Mutations in a nanobody designed against OsmC

The binder covered a mostly helical surface of the osmotically inducible protein OsmC from Flavobacteriales, where aromatic and small side chains lie among polar and charged ones. The binder was a 120-residue nanobody (VHH), numbered sequentially along its chain rather than by an antibody scheme. All structures and binding changes were computed, not measured.

Target sequence, possibly a single domain: MTITVKFDENNQIVPFSNEKKITINDSPFLLFLASAGMCAAYYAREFIQNRQLPLENVTIIETILYNNLTHMAENINIHVELPESFPVKYKNAIKSAIAGCTVKRHLSNPPSFEIETSLD

Starting nanobody: QVQLQESGGGLVQPGGSLRLSCAASGSISSNDDMGWYRQTPGNQRELVATIDSDGNAVYADSLKGRFTISRENAENTVYLQMNSLKPEDTAIYYCKYLDYGGGYGPESYWGQGTQVTVSS

Here is the predicted structure of the unmutated complex.
């Protein structure tokens, strides 16, 4: 399963699945998976803009290894496609910046869940 | 929270040199950028230089190699060596700290600014 995250003409973060824009009307699980790629894009944008580099042709490709027997995502791979003009010396630095992604950090140390009901 | 303290600004004659420093304190991460921006009245802040935690620097094209950024990671301090100063370098110089490891996303912090005045 692949989610692609791009920047639009206003440098806003736009996620896609099967070339279709992911919107608030998509399933909550698809939105959850998209948030990982979007967070990576958010960190990439800050890194790139802090160096006055262009966002043109920057793409985040999120690949999810999904287990159809357990119905669980087992691996999320984030690949950042950078234009040929991007300085090679920053290739490792932008990877380190993206690794600070808040969504990834929460998945590595998840919050606890408590579910309660009431009648009103 | 991160506090930034700039120093080293002042009045200097054309052709002279200044060294700016900025000490960062508080919740400092190892996944960060430090840098210098400058601003003249009525204009947007413009990039002077940035430097990552590995010492890789980016300079604004207009500086023609007259400025050198460096950082001391043990002291969380960034320096700007400014040589061959010209009247057009007159501006308020701001330290910037960009943290990729905190909060709900990348967080930018700015110093209060230090005035550099180059006059004959």
């Amino acid at each position: 399963m692949t989610i692609t995250v791009k920047f639009d003409e206003n440098n806003q973060i736009v996620p896609f699945s099967n070339e279709k824009k992911i919107t608030i009307n998509d399933s909550p699980f698809l939105l959850f998976l998209a948030s990982a790629g979007m967070c990576a894009a958010y960190y990439a944008r800050e890194f790139i803009q802090n160096r006055q580099l262009p966002l043109e042709n920057v793409t985040i490709i999120e690949t999810i290894l999904y287990n159809n027997l357990t119905h669980m995502a087992e691996n999320i791979n984030i690949h950042v496609e950078l234009p040929e003009s991007f300085p090679v010396k920053y290739k490792n630095a932008i990877k380190s910046a993206i690794a600070g992604c808040t969504v990834k950090r929460h998945l590595s140390n998840p919050p606890s869940f408590e579910i309660e009901t009431s009648l009103d | 929270q991160v506090q930034l303290q700039e120093s080293g600004g002042g009045l200097v004659q054309p052709g002279g040199s200044l060294r700016l420093s900025c000490a960062a304190s508080g919740s400092i991460s190892s996944n960060d950028d430090m840098g210098w921006y400058r601003q003249t009245p009525g204009n947007q802040r413009e990039l002077v230089a940035t430097i990552d935690s590995d010492g890789n620097a980016v300079y604004a094209d207009s500086l023609k190699g007259r400025f050198t950024i460096s950082r001391e990671n043990a002291e969380n301090t960034v320096y700007l060596q400014m040589n061959s100063l010209k009247p057009e370098d007159t501006a308020i110089y701001y330290c910037k700290y960009l943290d990729y490891g905190g909060g709900y996303g990348p967080e930018s912090y700015w110093g209060q600014g230090t005035q550099v005045t180059v006059s004959s």

Each trial mutated the working design, the best binder up to that point.

Trial 1. N31G and L98I altered the binder's Asn31 in CDR1, which hydrogen-bonded to the backbone of target Ser96, and Leu98 in CDR3, which rested against target Asn50. Predicted binding got much worse. No reliable pose emerged, so the lost amide and the shifted side-chain branch could not be assessed separately.

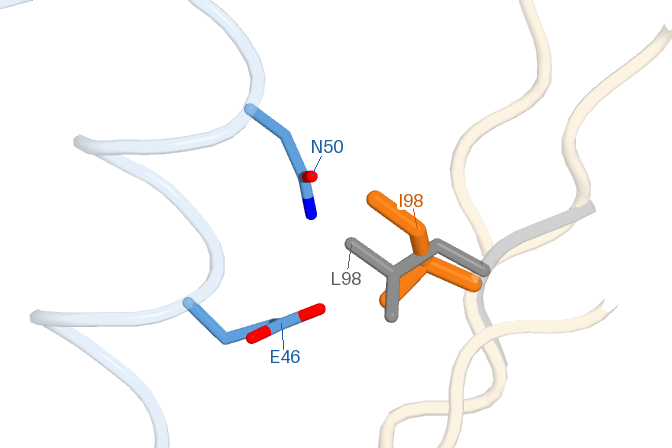
L98I beside target Glu46 and Asn50, with the old side chain gray, the new one orange and target residues blue. These views use one predicted model apiece and draw its polar contacts as dashes; a bond that most other predictions lack is treated as absent in the text.

Trial 2. D52W replaced a CDR2 aspartate that only grazed target Arg51, Tyr90 and Ala93. The predicted association was favored over the starting design, and the mutation was kept. Trp52 lay against target Phe47, Ala93 and Ala97, while binder Thr50 gained a hydrogen bond to target Asn50. The broad indole probably covered a nonpolar patch that suited a short, charged side chain poorly.

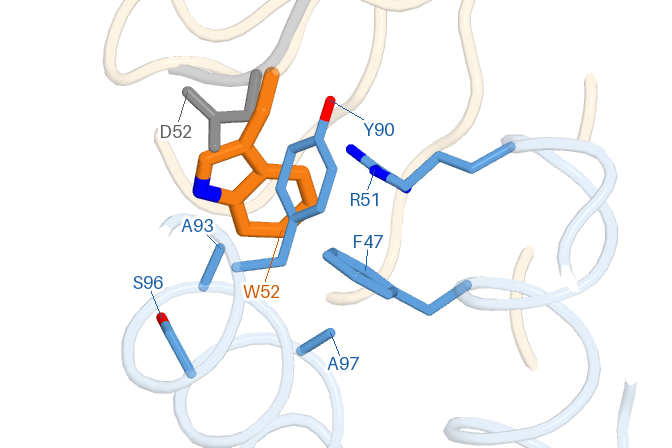
D52W with target Phe47, Arg51, Tyr90, Ala93, Ser96 and Ala97.

Trial 3. K96L and Y100Q changed two CDR3 residues. Lys96 hydrogen-bonded to target Asn50, while Tyr100 contacted target Tyr43, Glu46, Phe47 and Ala97 and hydrogen-bonded to the Phe47 backbone. Predicted affinity fell sharply. The variant had no dependable placement, and losing either the amine or the aromatic ring could have been responsible.

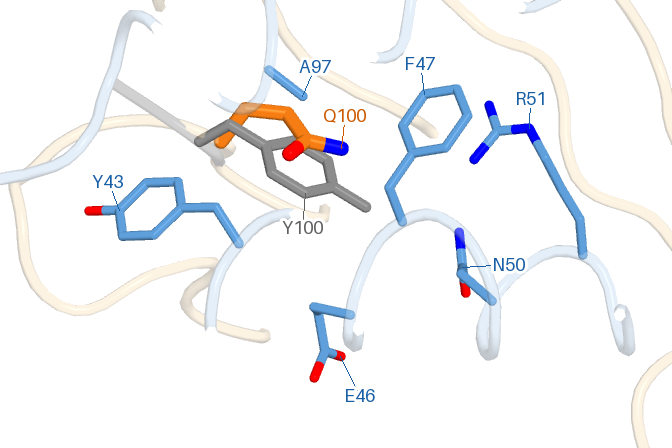
Y100Q, laid onto the earlier pose, with target Tyr43, Glu46, Phe47, Asn50, Arg51 and Ala97.

Trial 4. W52D took the tryptophan off its nonpolar patch, and P106V replaced a CDR3 proline lying against target Tyr42, Tyr43 and Glu46. Together they shifted predicted binding very unfavorably. Asp52 again made little contact, whereas Val106 retained the proline's partners. The reversal presumably cost what trial 2 had gained, and valine may also have loosened the loop.

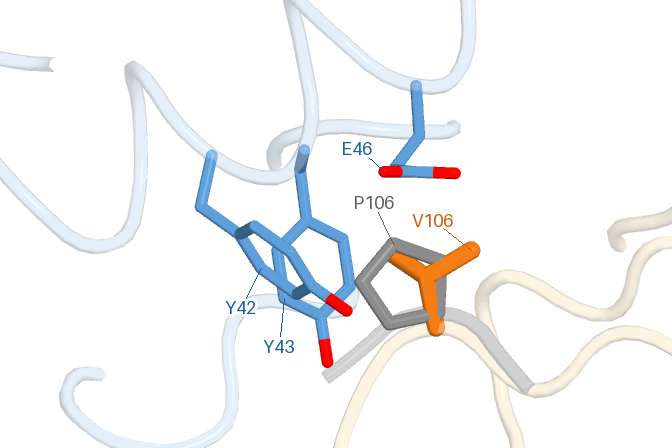
P106V with target Tyr42, Tyr43 and Glu46.

Trial 5. K96Y and G103Y replaced the lysine bonded to target Asn50 and a CDR3 glycine whose backbone hydrogen-bonded to target Thr102. Modelled binding became far weaker. Both bonds disappeared, as did one from framework Tyr37 to target Asn50, and neither new ring made much contact. Bulk apparently could not replace these polar interactions.

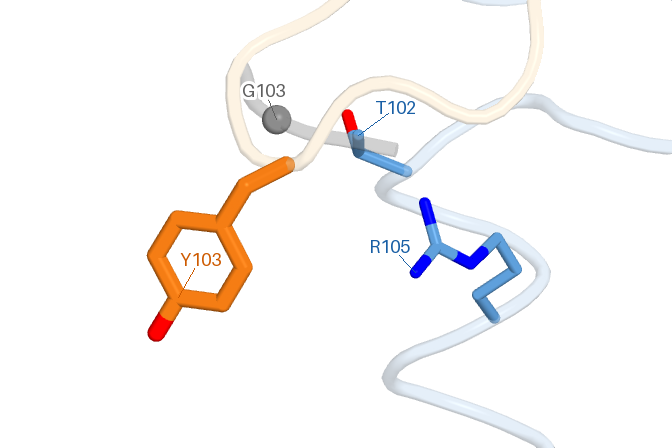
G103Y with target Thr102 and Arg105.

Trial 6. Y100V removed the ring contacting target Tyr43 and Phe47, and G102F enlarged a CDR3 glycine that skimmed target Tyr43, Thr102 and Arg105. The predicted association was strongly disfavored relative to the working design. No credible pose was obtained, suggesting that a ring two positions along could not stand in for Tyr100.

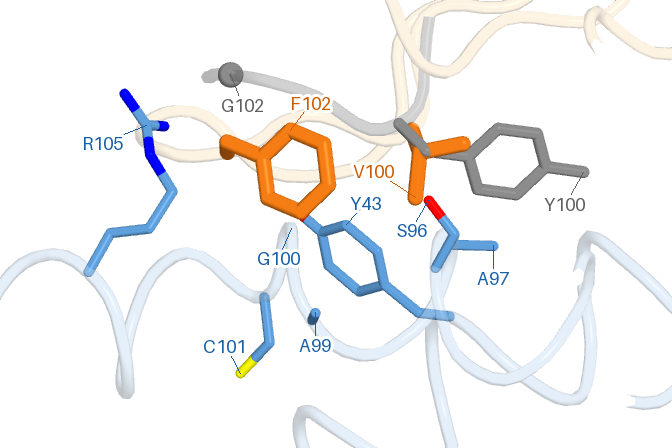
Y100V and G102F, laid onto the earlier pose, with target residues including Tyr43, Ala97 and Arg105.

Trial 7. Y100V was next paired with G102A, which added only a methyl group to the same lightly touching glycine. Predicted affinity dropped steeply. The pose was again uncertain. Similar results with small and large residues at 102 pointed to the shared loss of Tyr100, although valine was never tested alone.

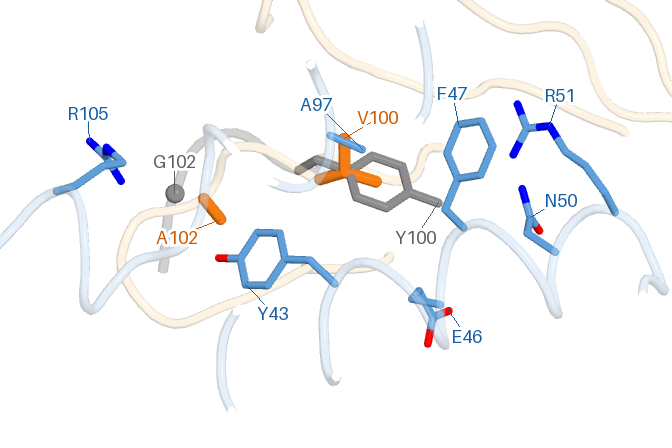
Y100V and G102A, laid onto the earlier pose, with target residues including Tyr43, Phe47 and Arg105.

Trial 8. G102Y and Y104P changed that glycine and a CDR3 tyrosine that brushed target Tyr42 and Thr102. The pair shifted predicted binding favorably and entered the working design. Tyr102 merely grazed target Arg105, and Pro104 was similarly marginal, so direct contacts did not explain the gain. Exchanging a glycine and adding a proline may have stiffened the loop in a useful shape.

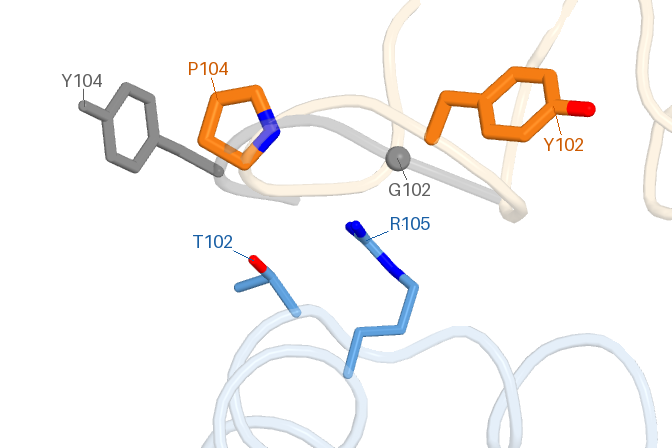
Y104P and G102Y with target Thr102 and Arg105.

Trial 9. A57W and G103D altered two residues that bound through their backbones: Ala57 in CDR2 to target Lys89 and Tyr90, and Gly103, by now, to target Arg105. Computed binding got much worse. No trustworthy pose resulted. Either larger side chain could have obstructed the close approach that backbone hydrogen bonds require.

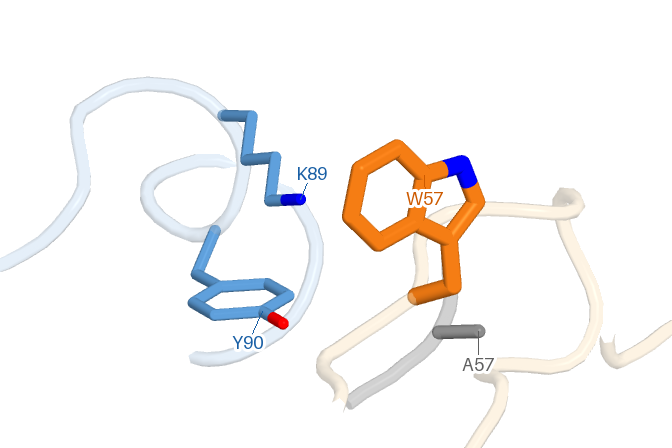
A57W with target Lys89 and Tyr90.

Trial 10. L98T shortened the leucine resting against target Glu46 and Asn50, and G105Q extended a CDR3 glycine that skimmed target Tyr42 and Tyr43. The predicted association was disfavored relative to the working design. Thr98 hydrogen-bonded to target Asn50 and Gln105 to target Tyr42, but binder Tyr37 lost its bond to Asn50. The new bonds may not have repaid that loss, the reduced packing or the removal of glycine.

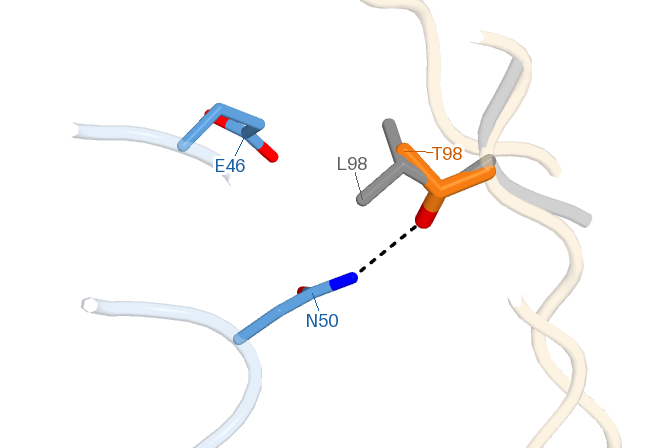
L98T with target Glu46 and Asn50.

Trial 11. D32N neutralized a CDR1 aspartate with no persistent target contact. Predicted affinity stayed about the same, and the mutation was not retained. Asn32 also stayed clear of the target, while neighboring Asn31 traded a hydrogen bond to target Ser96 for simple contact. The charge at 32 seemed unimportant.

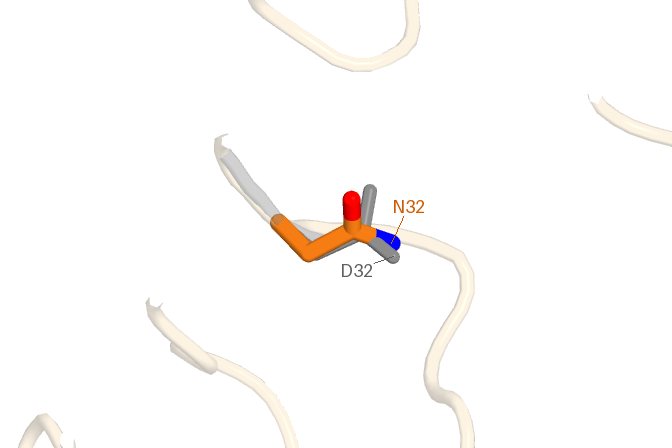
D32N, with no target residue close enough to be drawn.

Trial 12. L98R changed the leucine beside target Glu46 and Asn50, and Y102N changed the tyrosine grazing target Arg105. The two shifted modelled binding very unfavorably. Arg98 kept both contacts and added a salt bridge to Glu46, while Asn102 remained marginal, so the contacts left the decline unexplained. Partly burying a charge, or altering the loop's shape, may have outweighed the ion pair.

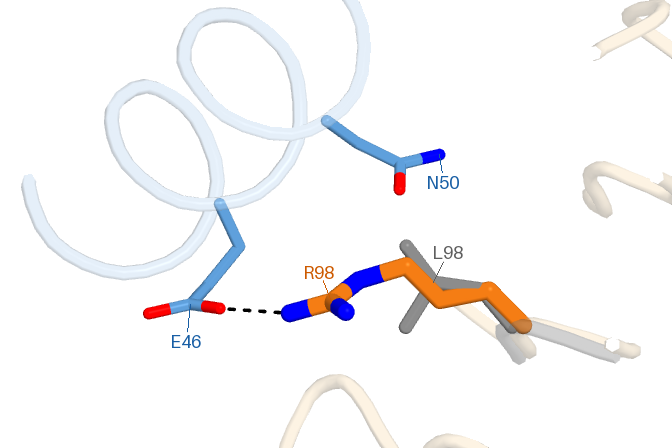
L98R with target Glu46 and Asn50.

Trial 13. V58L lengthened a CDR2 valine lying against target Arg51 and Tyr90, and Y100K replaced the tyrosine contacting target Tyr43, Glu46, Phe47 and Ala97. Predicted binding became far poorer. The complex could not be placed reliably. Lysine probably suited the largely nonpolar site badly, though an effect of Leu58 could not be excluded.

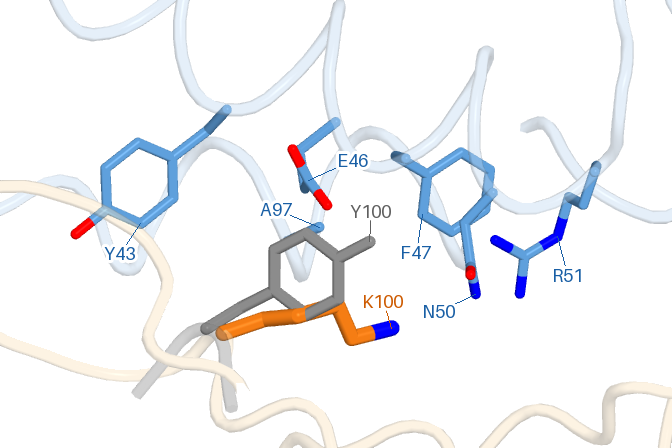
Y100K, laid onto the earlier pose, with target Tyr43, Glu46, Phe47, Asn50, Arg51 and Ala97.

Trial 14. G105L alone replaced the glycine skimming target Tyr42 and Tyr43. The working design was predicted to associate more favorably than this variant. Leu105 did make contact with Tyr42, as glutamine had in trial 10. Since both accompanied a decline, the loop may have depended on glycine's small size or backbone freedom.

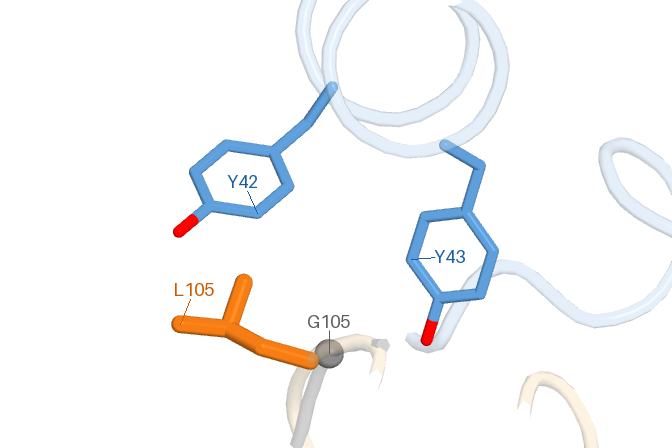
G105L with target Tyr42 and Tyr43.

Trial 15. G103W and P104V replaced the glycine bonded to target Arg105 and the proline brushing target Tyr43, Thr102 and Arg105. Predicted affinity went down greatly. The backbone bond at 103 moved to target Thr102, and Val104 made scant contact. The loop had probably rearranged without gaining useful packing.

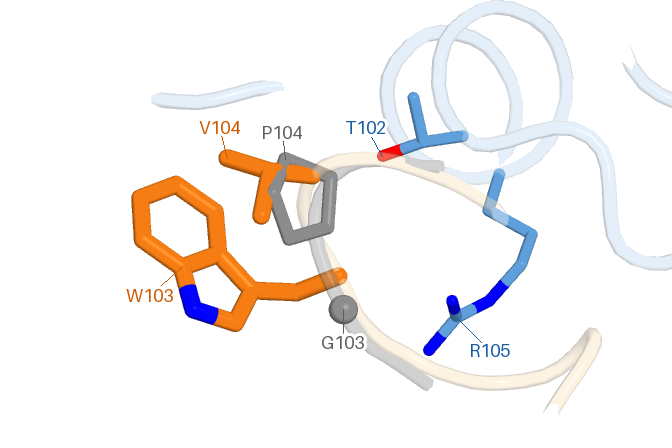
G103W and P104V with target Thr102 and Arg105.

Trial 16. Y100M alone replaced the tyrosine that touched target Tyr43, Glu46, Phe47 and Ala97. It shifted predicted binding unfavorably. Met100 retained three of those partners but lost Glu46 and the hydrogen bond to the Phe47 backbone. A flexible nonpolar chain apparently supplied only part of what the ring and hydroxyl had provided.

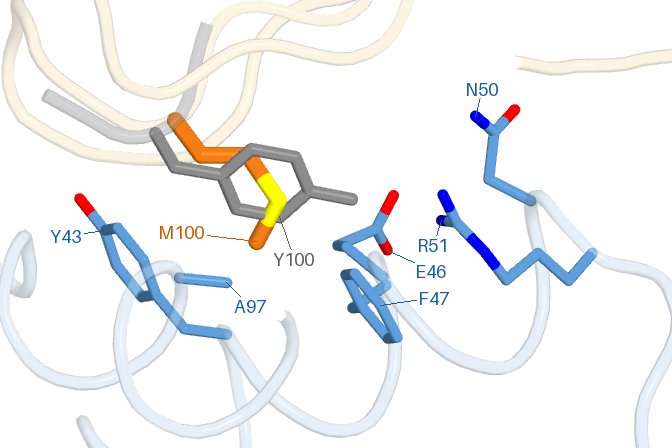
Y100M with target Tyr43, Glu46, Phe47, Asn50, Arg51 and Ala97.

Trial 17. V58F enlarged the valine against target Arg51 and Tyr90, and G101A modified a CDR3 glycine that grazed target Arg105. Predicted binding got better, and both mutations were kept. Phe58 lay against target Arg51 and Gln52, the Ala101 backbone hydrogen-bonded to target Arg105, and binder Asn56 gained a bond to the backbone of target Lys89. Broader packing, a steadier loop or both could have accounted for the gain.

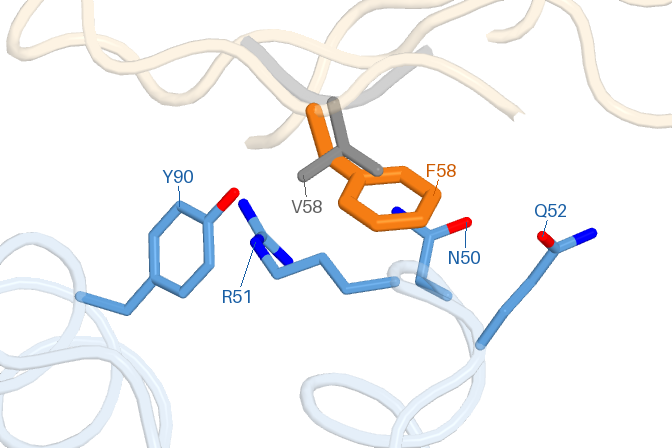
V58F with target Asn50, Arg51, Gln52 and Tyr90.

The best design carried D52W, V58F, G101A, G102Y and Y104P. It was predicted to bind far better than the starting nanobody, with a confidently modelled interface.

Final nanobody: QVQLQESGGGLVQPGGSLRLSCAASGSISSNDDMGWYRQTPGNQRELVATIWSDGNAFYADSLKGRFTISRENAENTVYLQMNSLKPEDTAIYYCKYLDYAYGPGPESYWGQGTQVTVSS

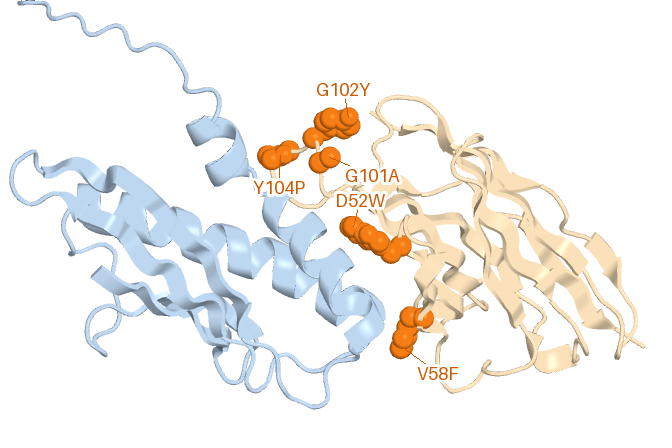
The final complex, with the target pale blue, the binder pale orange and side chains differing from the start as orange spheres.

The predictions favored aromatic cover for the target's nonpolar surface around Phe47 and Ala97: tryptophan at binder position 52 and tyrosine at 100, whose hydroxyl added a polar anchor. The favored design surrounded target Asn50 with hydrogen bonds from binder Asp33, Tyr37, Thr50 and Lys96, with Leu98 alongside. Target Arg51 met binder Asp33 in a salt bridge and Phe58 through packing, while binder Pro106 covered target Tyr42 and Tyr43. Backbone bonds came from binder Ala57 to target Lys89 and Tyr90, and from binder Ala101 and Gly103 to target Arg105. Binder Tyr102 and Pro104 were favored as a pair, perhaps for loop shape.

The predictions argued against returning to aspartate at 52, replacing Tyr100 or enlarging Gly105. Replacing Lys96, Leu98 or Gly103 was also disfavored, though only tested alongside other mutations. An added hydrogen bond or salt bridge did not by itself ensure better predicted binding.